Student: What chemical problem does this site on the Virgibacillus tautomerase family protein pose?

Tutor: It is built mostly from loops, which mix aromatic and aliphatic side chains with charged ones and exposed backbone. A binder has to cover the greasy parts while satisfying polar groups that would otherwise bond with water. All the structures and outcomes we discuss are computed, and none comes from a measurement.

Student: The target sequence is: MPLVKIDLIKGKKPEEIKQIMDVTHHVLLKTFQVPEGDRYQIVTQHEPYEMILEDTGLGFSRSSNVLLFTVISTQRTDKMKQDFYRILTDKLKSECQIDSKDVMITFVTNGAGEWSFGFGKAQFLTGDL

The starting design, an 86-residue minibinder, is: DLLAPYRGFFERELAVLERRALSGRRLRRRERRRLRRYRRELERIRRRAERAGDRSAISEAEYLIQKVDAIRTARNPRQARFRLLF

Predicted starting complex, target first:
């Protein structure tokens, strides 16, 4: 299960944040072919001056609803990643009323040796996982 | 995409072996040998894709190699599950 970090601007109610987290989890299950049951998500709420995400020359303005998704995972295919970007953005619009211009996503690929789940062990290297 | 002609084959073959690893059935000697052969074939495809700048084929070959290694190295279903998950 990928680790997902979500950076957003303060002002959302807890139930709104929970909905964003739930939508994100369900889209991961659908697009990355991962078993149900495991979930790794961290939300960080920021003052407006702490998040600067410009338009990257695409000619639009982001709003205070801007979300940055950082997804950390072992290797996924370009198709899996593209499906995730498209479907997550669609679901955030329909279920969370987040405009597509406000969704920025980055993917960080790591390996089995880049995970320690506890006890000071690299469980994929030691064979505990 | 340089992997497209082989995609269906690897997907079908690895789905069977994945299900066996997750069910707790031991991989047979011939299945372990096939996984090593598939890994070599996927490495060759990946190297061709790298020389051609075919990003899609590179990412898919790397994903399939990762899956081969997850199936091949797992000693039990719990290990197989987590190695395929992450």
């Amino acid at each position: 299960m990928p680790l997902v970090k979500i950076d957003l601007i303060k002002g959302k109610k807890p139930e709104e944040i929970k909905q964003i987290m739930d939508v994100t989890h369900h889209v991961l299950l659908k697009t990355f072919q991962v078993p149900e049951g495991d979930r790794y998500q961290i939300v960080t709420q920021h003052e407006p001056y702490e998040m600067i995400l410009e338009d990257t020359g695409l000619g639009f303005s982001r709003s205070s609803n801007v979300l940055l998704f950082t997804v950390i995972s072992t290797q996924r295919t370009d198709k899996m990643k593209q499906d995730f970007y498209r479907i997550l953005t669609d679901k955030l619009k329909s279920e969370c009323q987040i405009d597509s211009k406000d969704v920025m996503i980055t993917f960080v690929t790591n390996g089995a040796g880049e995970w320690s789940f506890g006890f000071g062990k690299a469980q994929f290297l030691t064979g505990d996982l | 995409d340089l992997l497209a002609p082989y995609r269906g084959f690897f997907e079908r073959e690895l789905a069977v072996l994945e299900r066996r690893a997750l069910s707790g059935r031991r991989l047979r000697r011939r299945e372990r040998r096939r996984l090593r052969r598939y890994r070599r074939e996927l490495e060759r495809i990946r190297r061709r894709a790298e020389r051609a700048g075919d990003r899609s084929a590179i990412s898919e070959a790397e994903y399939l190699i990762q899956k081969v290694d997850a199936i091949r190295t797992a000693r039990n279903p719990r290990q197989a599950r987590f190695r395929l998950l992450f």

What comes of the first step, Tyr63→Asn with Arg78→Asn in the binder?

Tutor: The calculation disfavors it. Tyr63, on binder helix 3, lies against target Gln75, Thr77 and Met80, while Arg78, on helix 4, hydrogen-bonds to the backbone of target Asp128. The variant has no reliable placement on the target. Asparagine may be too short for either job, but the two effects cannot be separated.

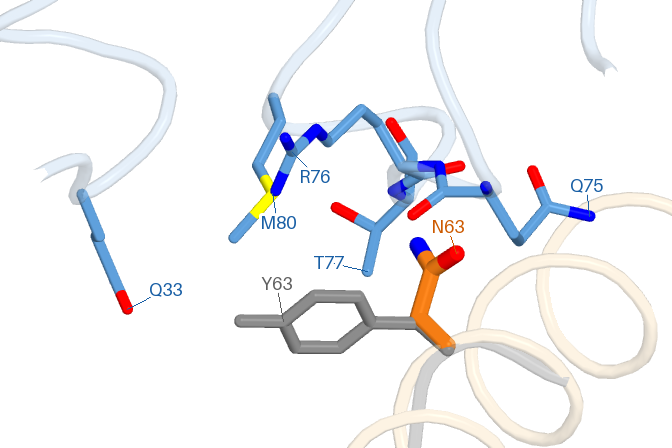
Tyr63→Asn is overlaid on the earlier pose, with the old side chain gray, the new one orange, and target residues including Gln75, Thr77 and Met80 blue. The close-ups each come from a single predicted structure, whose polar contacts are dashed; the text counts only contacts that most of the models share.

Student: What about Arg75→Phe with Leu85→Thr?

Tutor: That pair is disfavored too. Arg75, in a binder loop, only grazes target Gly127. Leu85, on helix 4, rests against target Met1, Pro35 and Asp38, and its backbone bonds to Met1 and Arg76. The new complex is too uncertain to interpret. Threonine's branching may unsettle the helix, though either mutation could be responsible.

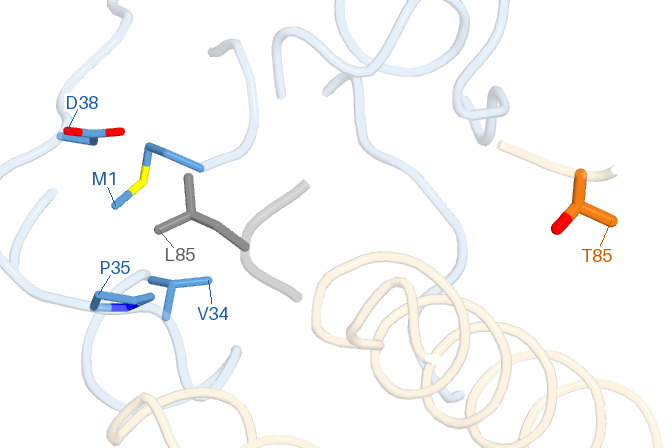
Leu85→Thr is overlaid on the earlier pose beside target Met1, Pro35 and Asp38.

Student: How do Glu62→Thr and Phe86→Val fare?

Tutor: They leave things about level and are not kept. On helix 3, threonine still touches target Gln75 but loses glutamate's hydrogen bond. Phe86, the binder's terminal residue, sits in a pocket of target Met1, Tyr40, Trp115, Phe117 and Phe124. Valine reaches only Phe124 of these, but touches Thr74 and bonds through its backbone to Thr74 and Arg76. Binder Ser59 and Gln66 also lose hydrogen bonds. The contacts do not explain why this costs so little.

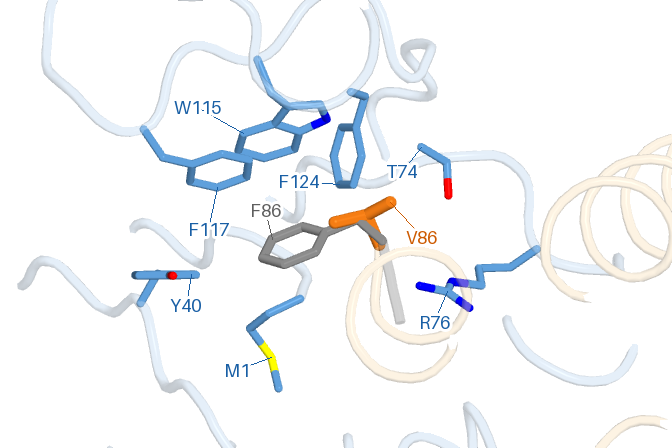
Phe86→Val is shown with target Tyr40, Thr74, Trp115 and Phe124.

Student: And Ser59→His with Phe86→Trp?

Tutor: This step is strongly favored and becomes the working design. Ser59, on helix 3, bonds to the backbone of target Asp78, whereas histidine bonds to that side chain and packs against Asp78 and Gln75. Tryptophan meets the same pocket residues as phenylalanine, and its larger ring plausibly fills the space better. Binder Tyr63, Gln66 and Arg78 give up some contact. This step alone cannot divide the credit.

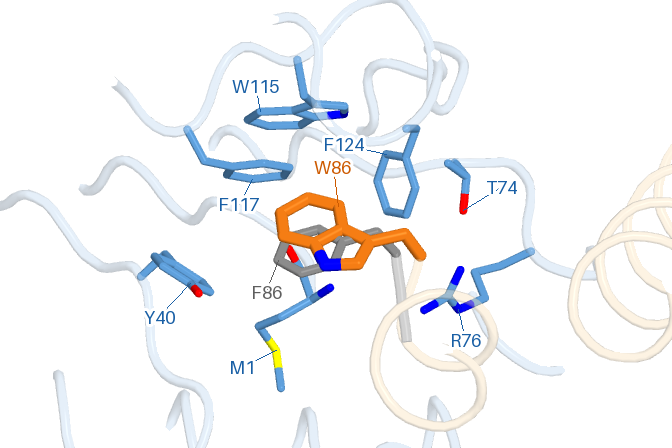
Phe86→Trp is shown among target Met1, Tyr40, Trp115, Phe117 and Phe124.

Student: What does Gln66→Glu do?

Tutor: It is disfavored. This helix 3 position keeps its hydrogen bond to the backbone of target Gln75 but stops packing on that residue, while binder Arg75 gains a bond to target Gly127. A charge may be harder to accommodate here than a neutral amide.

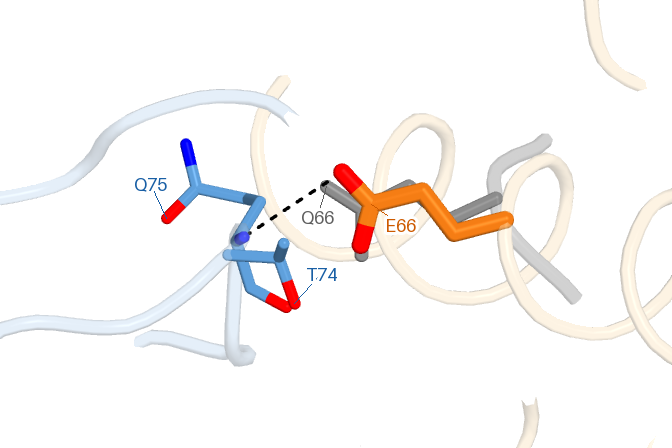
Gln66→Glu appears beside target Thr74 and Gln75.

Student: What happens with Phe82→Tyr?

Tutor: The calculation favors it, so it joins the working design. On helix 4, phenylalanine touches target Phe117, Phe124 and Leu129, and tyrosine retains Phe124 and Leu129. Binder Arg75 gains a bond to the backbone of target Gly127. The hydroxyl may suit a partly exposed edge, but it shows no hydrogen bond to the target, so the cause is unclear.

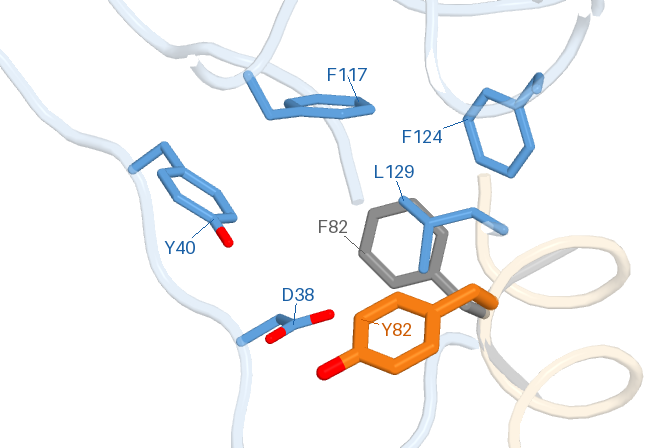
Phe82→Tyr is drawn with target Phe117, Phe124 and Leu129.

Student: And Arg83→Glu?

Tutor: It is strongly disfavored. Arg83, on helix 4, lies along target Phe124 and Leu129 and hydrogen-bonds to the backbone of Leu129. With glutamate, no dependable arrangement emerges. Leu129 ends the target chain and follows Asp128, so this corner probably prefers a positive hydrogen-bond donor to another acid.

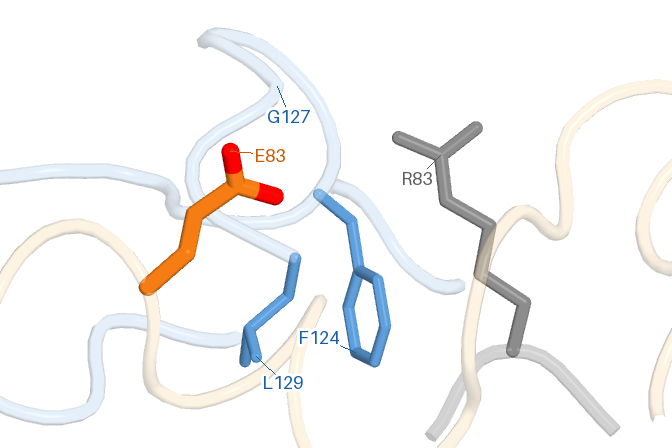
Arg83→Glu is overlaid on the earlier pose near target Phe124, Gly127 and Leu129.

Student: How about Glu62→Asp with Gln79→Arg?

Tutor: The calculation disfavors the pair. The shorter aspartate touches target Gln75 without glutamate's hydrogen bond. On helix 4, arginine stays against target Leu129 but loses glutamine's bond to the Gly127 backbone. Binder His59 and Arg75 also lose contacts, while Tyr63 gains some packing. Side-chain reach may matter at either mutated position.

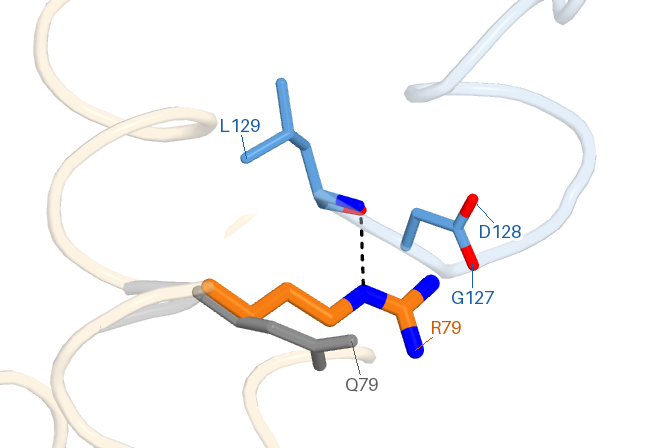
Gln79→Arg appears with target Gly127, Asp128 and Leu129.

Student: What follows from Arg55→Lys with Tyr63→Glu?

Tutor: Together they are heavily disfavored. Arg55, on helix 3, forms a salt bridge with target Asp78 near the like-charged Lys81, and binder Tyr63 now covers target Arg76, Thr77 and Met80. The variant cannot be placed with confidence. Lysine preserves the charge, so trading the ring for an acid is the likelier cause, though it is not isolated.

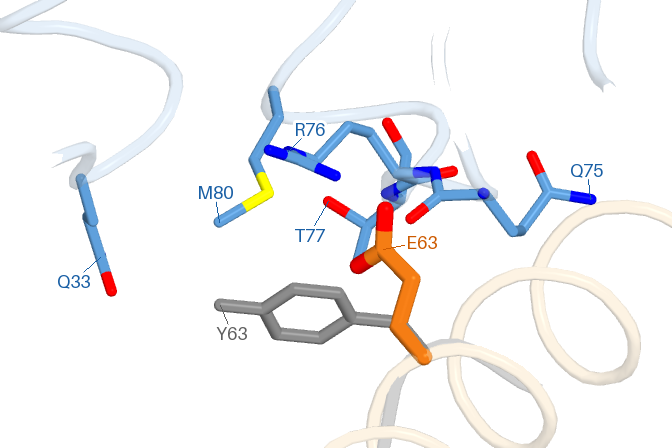
Tyr63→Glu is overlaid on the earlier pose by target Arg76, Thr77 and Met80.

Student: What about Arg81→Tyr?

Tutor: The calculation is essentially indifferent, and arginine stays. From helix 4, it bonds to the backbone of target Glu36. Tyrosine keeps that bond, adds bonds to Asp38 and packs along Pro35, Glu36 and Asp38. Binder Leu84 gains packing and His59 loses some. A longer list of contacts need not mean better predicted binding.

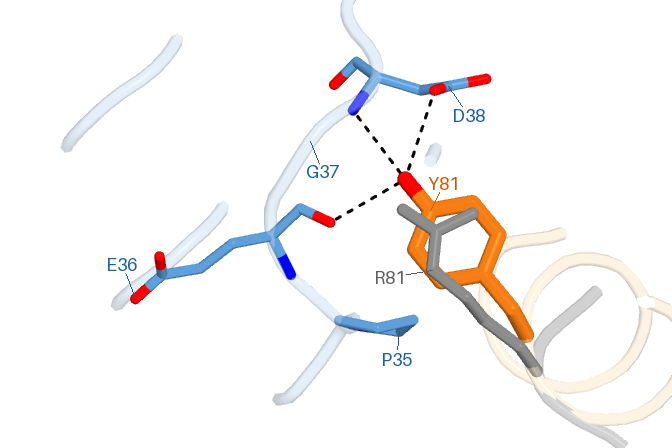
Arg81→Tyr is shown along target Pro35, Glu36, Gly37 and Asp38.

Student: And Tyr63→Gln alone?

Tutor: That is strongly disfavored. Without the ring that covers target Arg76, Thr77 and Met80, the binder finds no trustworthy position. This mutation isolates Tyr63 and suggests that its broad aromatic face supplies packing that a flexible polar chain cannot.

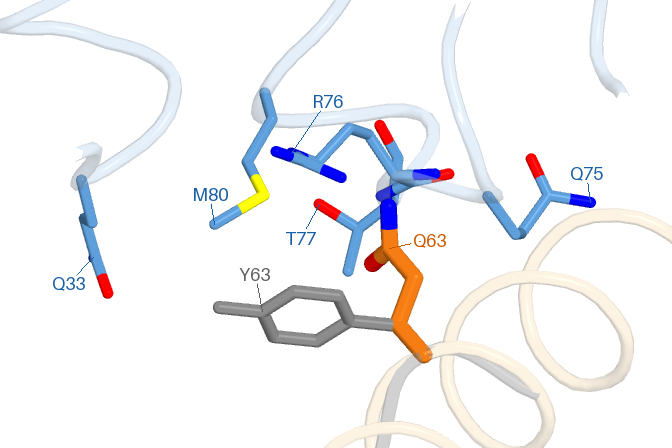
Tyr63→Gln is overlaid on the earlier pose beside target Arg76, Thr77 and Met80.

Student: How does Tyr63→Lys with Trp86→Leu turn out?

Tutor: It is disfavored by a wide margin. The binder gives up both the ring against target Met80 and the ring in the aromatic pocket, and the resulting pose is unreliable. Losing Tyr63 could suffice, so this says little about leucine itself.

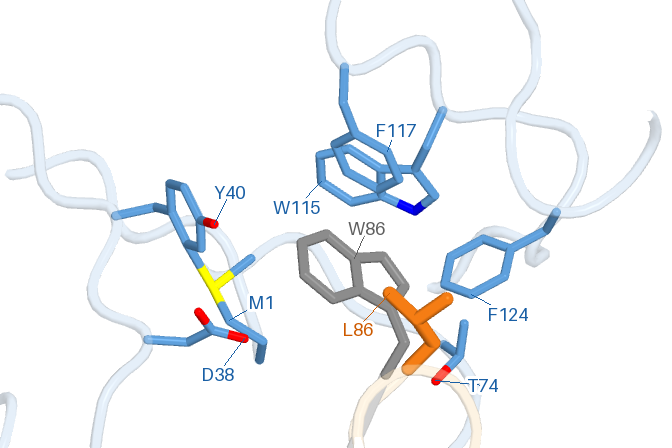
Trp86→Leu is overlaid on the earlier pose among target Tyr40, Trp115, Phe117 and Phe124.

Student: What does Arg75→Tyr do?

Tutor: The calculation strongly disfavors it. In the working design, this loop arginine bonds to the backbone of target Gly127, and with tyrosine no credible complex is predicted. Its reach or charge may suit the target's acidic tail, but the bond comes and goes between designs and hardly explains so large an effect.

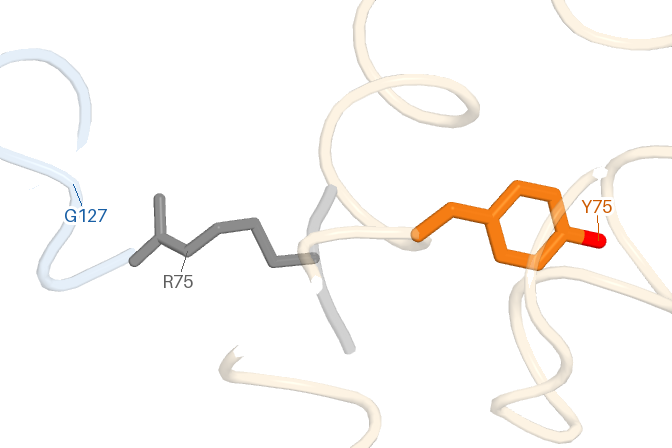
Arg75→Tyr is overlaid on the earlier pose near target Gly127.

Student: And Gln66→His with Tyr82→Lys?

Tutor: This pair is strongly disfavored as well. Histidine loses glutamine's hold on target Gln75 and merely brushes Thr74. Lysine keeps target Leu129 and gains a salt bridge with Asp38, but leaves Phe124. Binder Ser56 and His59 also lose contacts with target Asp78. The new charge pair apparently cannot repay the combined losses.

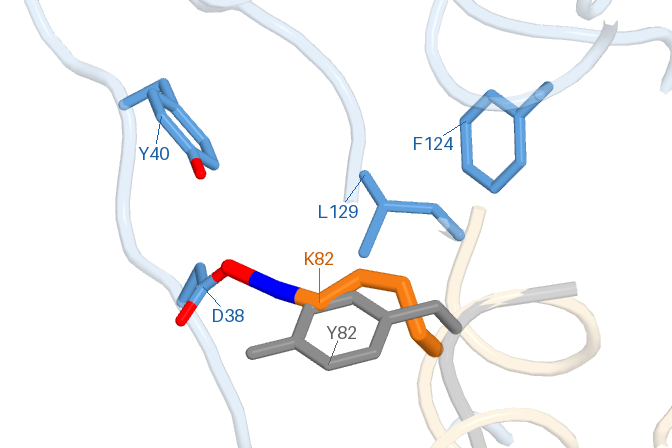
Tyr82→Lys is drawn with target Asp38, Phe124 and Leu129.

Student: What comes of Arg20→Lys with Leu85→His?

Tutor: The step is favored, and both mutations enter the working design. Histidine keeps leucine's backbone bonds to target Met1 and Arg76 and its contact with Pro35, trading packing on Val34 for a hydrogen bond to the Gln33 backbone. Binder Ser56 loses its bond to target Asp78. Position 20, on helix 1, has no lasting target contact with either side chain, so histidine is the likelier contributor, although that is not established.

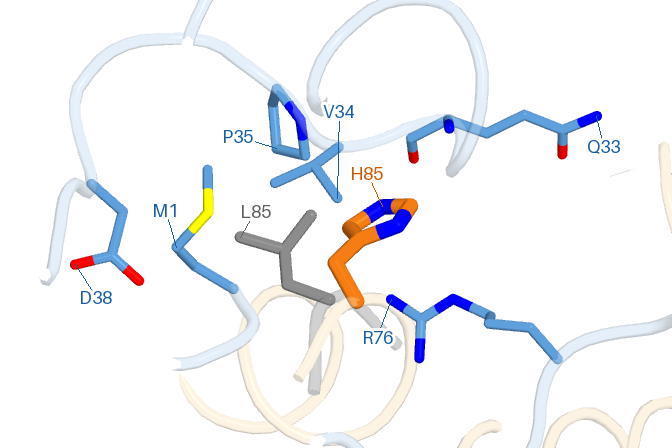
Leu85→His appears with target Met1, Gln33, Val34 and Pro35.

Student: What about Trp86→Phe?

Tutor: The reversal is disfavored. Phenylalanine keeps the backbone bonds and most pocket contacts, gaining target Thr74 but losing Tyr40. This isolates a preference for tryptophan. Since the starting phenylalanine does reach Tyr40, fuller occupation of the pocket seems a better explanation than that contact alone.

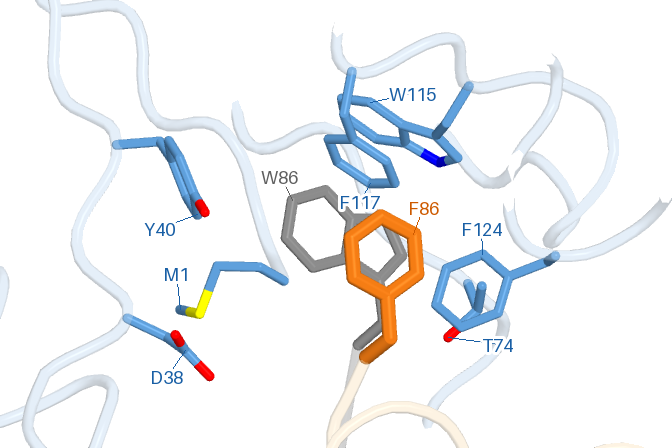
Trp86→Phe is shown among target Tyr40, Thr74, Trp115 and Phe117.

Student: And Arg83→Met?

Tutor: The calculation disfavors it sharply. Methionine still lies against target Phe124 and Leu129 but cannot donate arginine's hydrogen bond to the Leu129 backbone, although binder Gln79 picks up a bond there. Taken with the glutamate result, this suggests that position 83 needs arginine's positive, hydrogen-bonding tip.

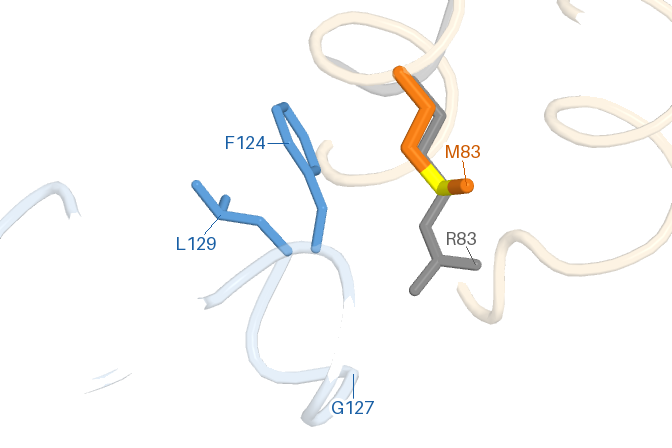
Arg83→Met is drawn beside target Phe124, Gly127 and Leu129.

Student: How does Gln79→Asn fare?

Tutor: It is disfavored. The shorter amide still touches target Leu129, but its hydrogen bond moves from the Gly127 backbone to that of Leu129. Binder Arg78 loses its bond to target Asp128, while binder Arg83 gains one to target Phe124. Both replacements for Gln79 lose the Gly127 bond, which suggests that glutamine's length fits here.

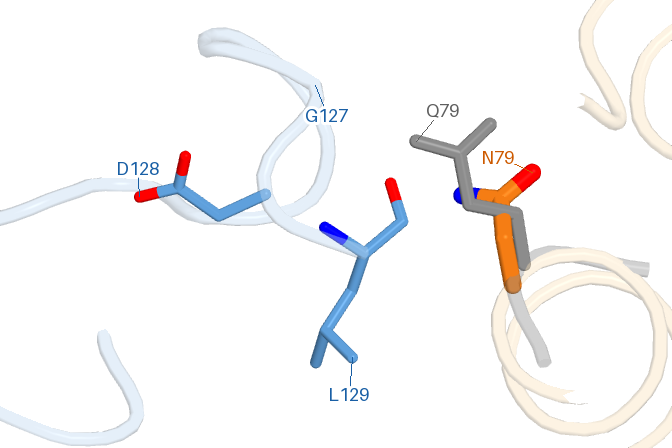
Gln79→Asn appears beside target Gly127, Asp128 and Leu129.

Student: Which design is best overall?

Tutor: It is the working design carrying Arg20→Lys, Ser59→His, Phe82→Tyr, Leu85→His and Phe86→Trp. The calculation strongly favors it over the start and predicts its interface with confidence.

Its sequence is: DLLAPYRGFFERELAVLERKALSGRRLRRRERRRLRRYRRELERIRRRAERAGDRSAIHEAEYLIQKVDAIRTARNPRQARYRLHW

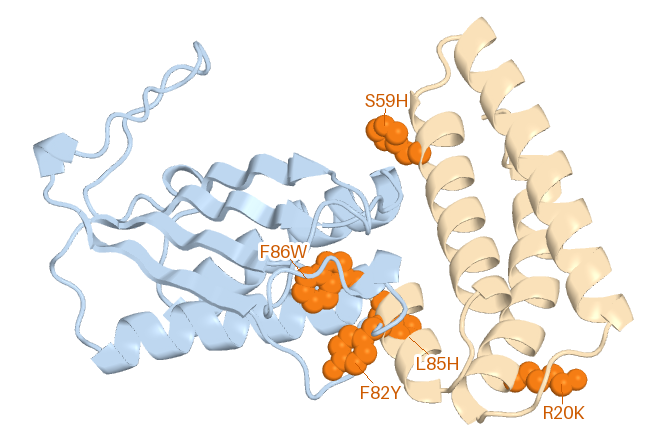
The whole final complex shows the target in pale blue and the binder in pale orange, with side chains that differ from the start as orange spheres.

Student: So what does this target want from a binder?

Tutor: The predictions favor aromatic packing surrounded by well-placed hydrogen bonds. Binder Trp86 occupies the aromatic pocket, Tyr63 covers target Arg76, Thr77 and Met80, and binder Tyr82 rests on target Phe124 and Leu129. Near the exposed backbone of the target's tail, they favor arginine at binder positions 75 and 83 and glutamine at 79. Against target Gln75, they prefer glutamine at binder position 66. Histidines at 59 and 85 combine packing with hydrogen bonding, though each is favored only as part of a pair.

They weigh against replacing Tyr63 with a nonaromatic polar residue, putting an acid at 66 or 83, or placing a ring at 75. They also discourage shortening Gln79, and keeping the greasy stem of Arg83 without its charged tip.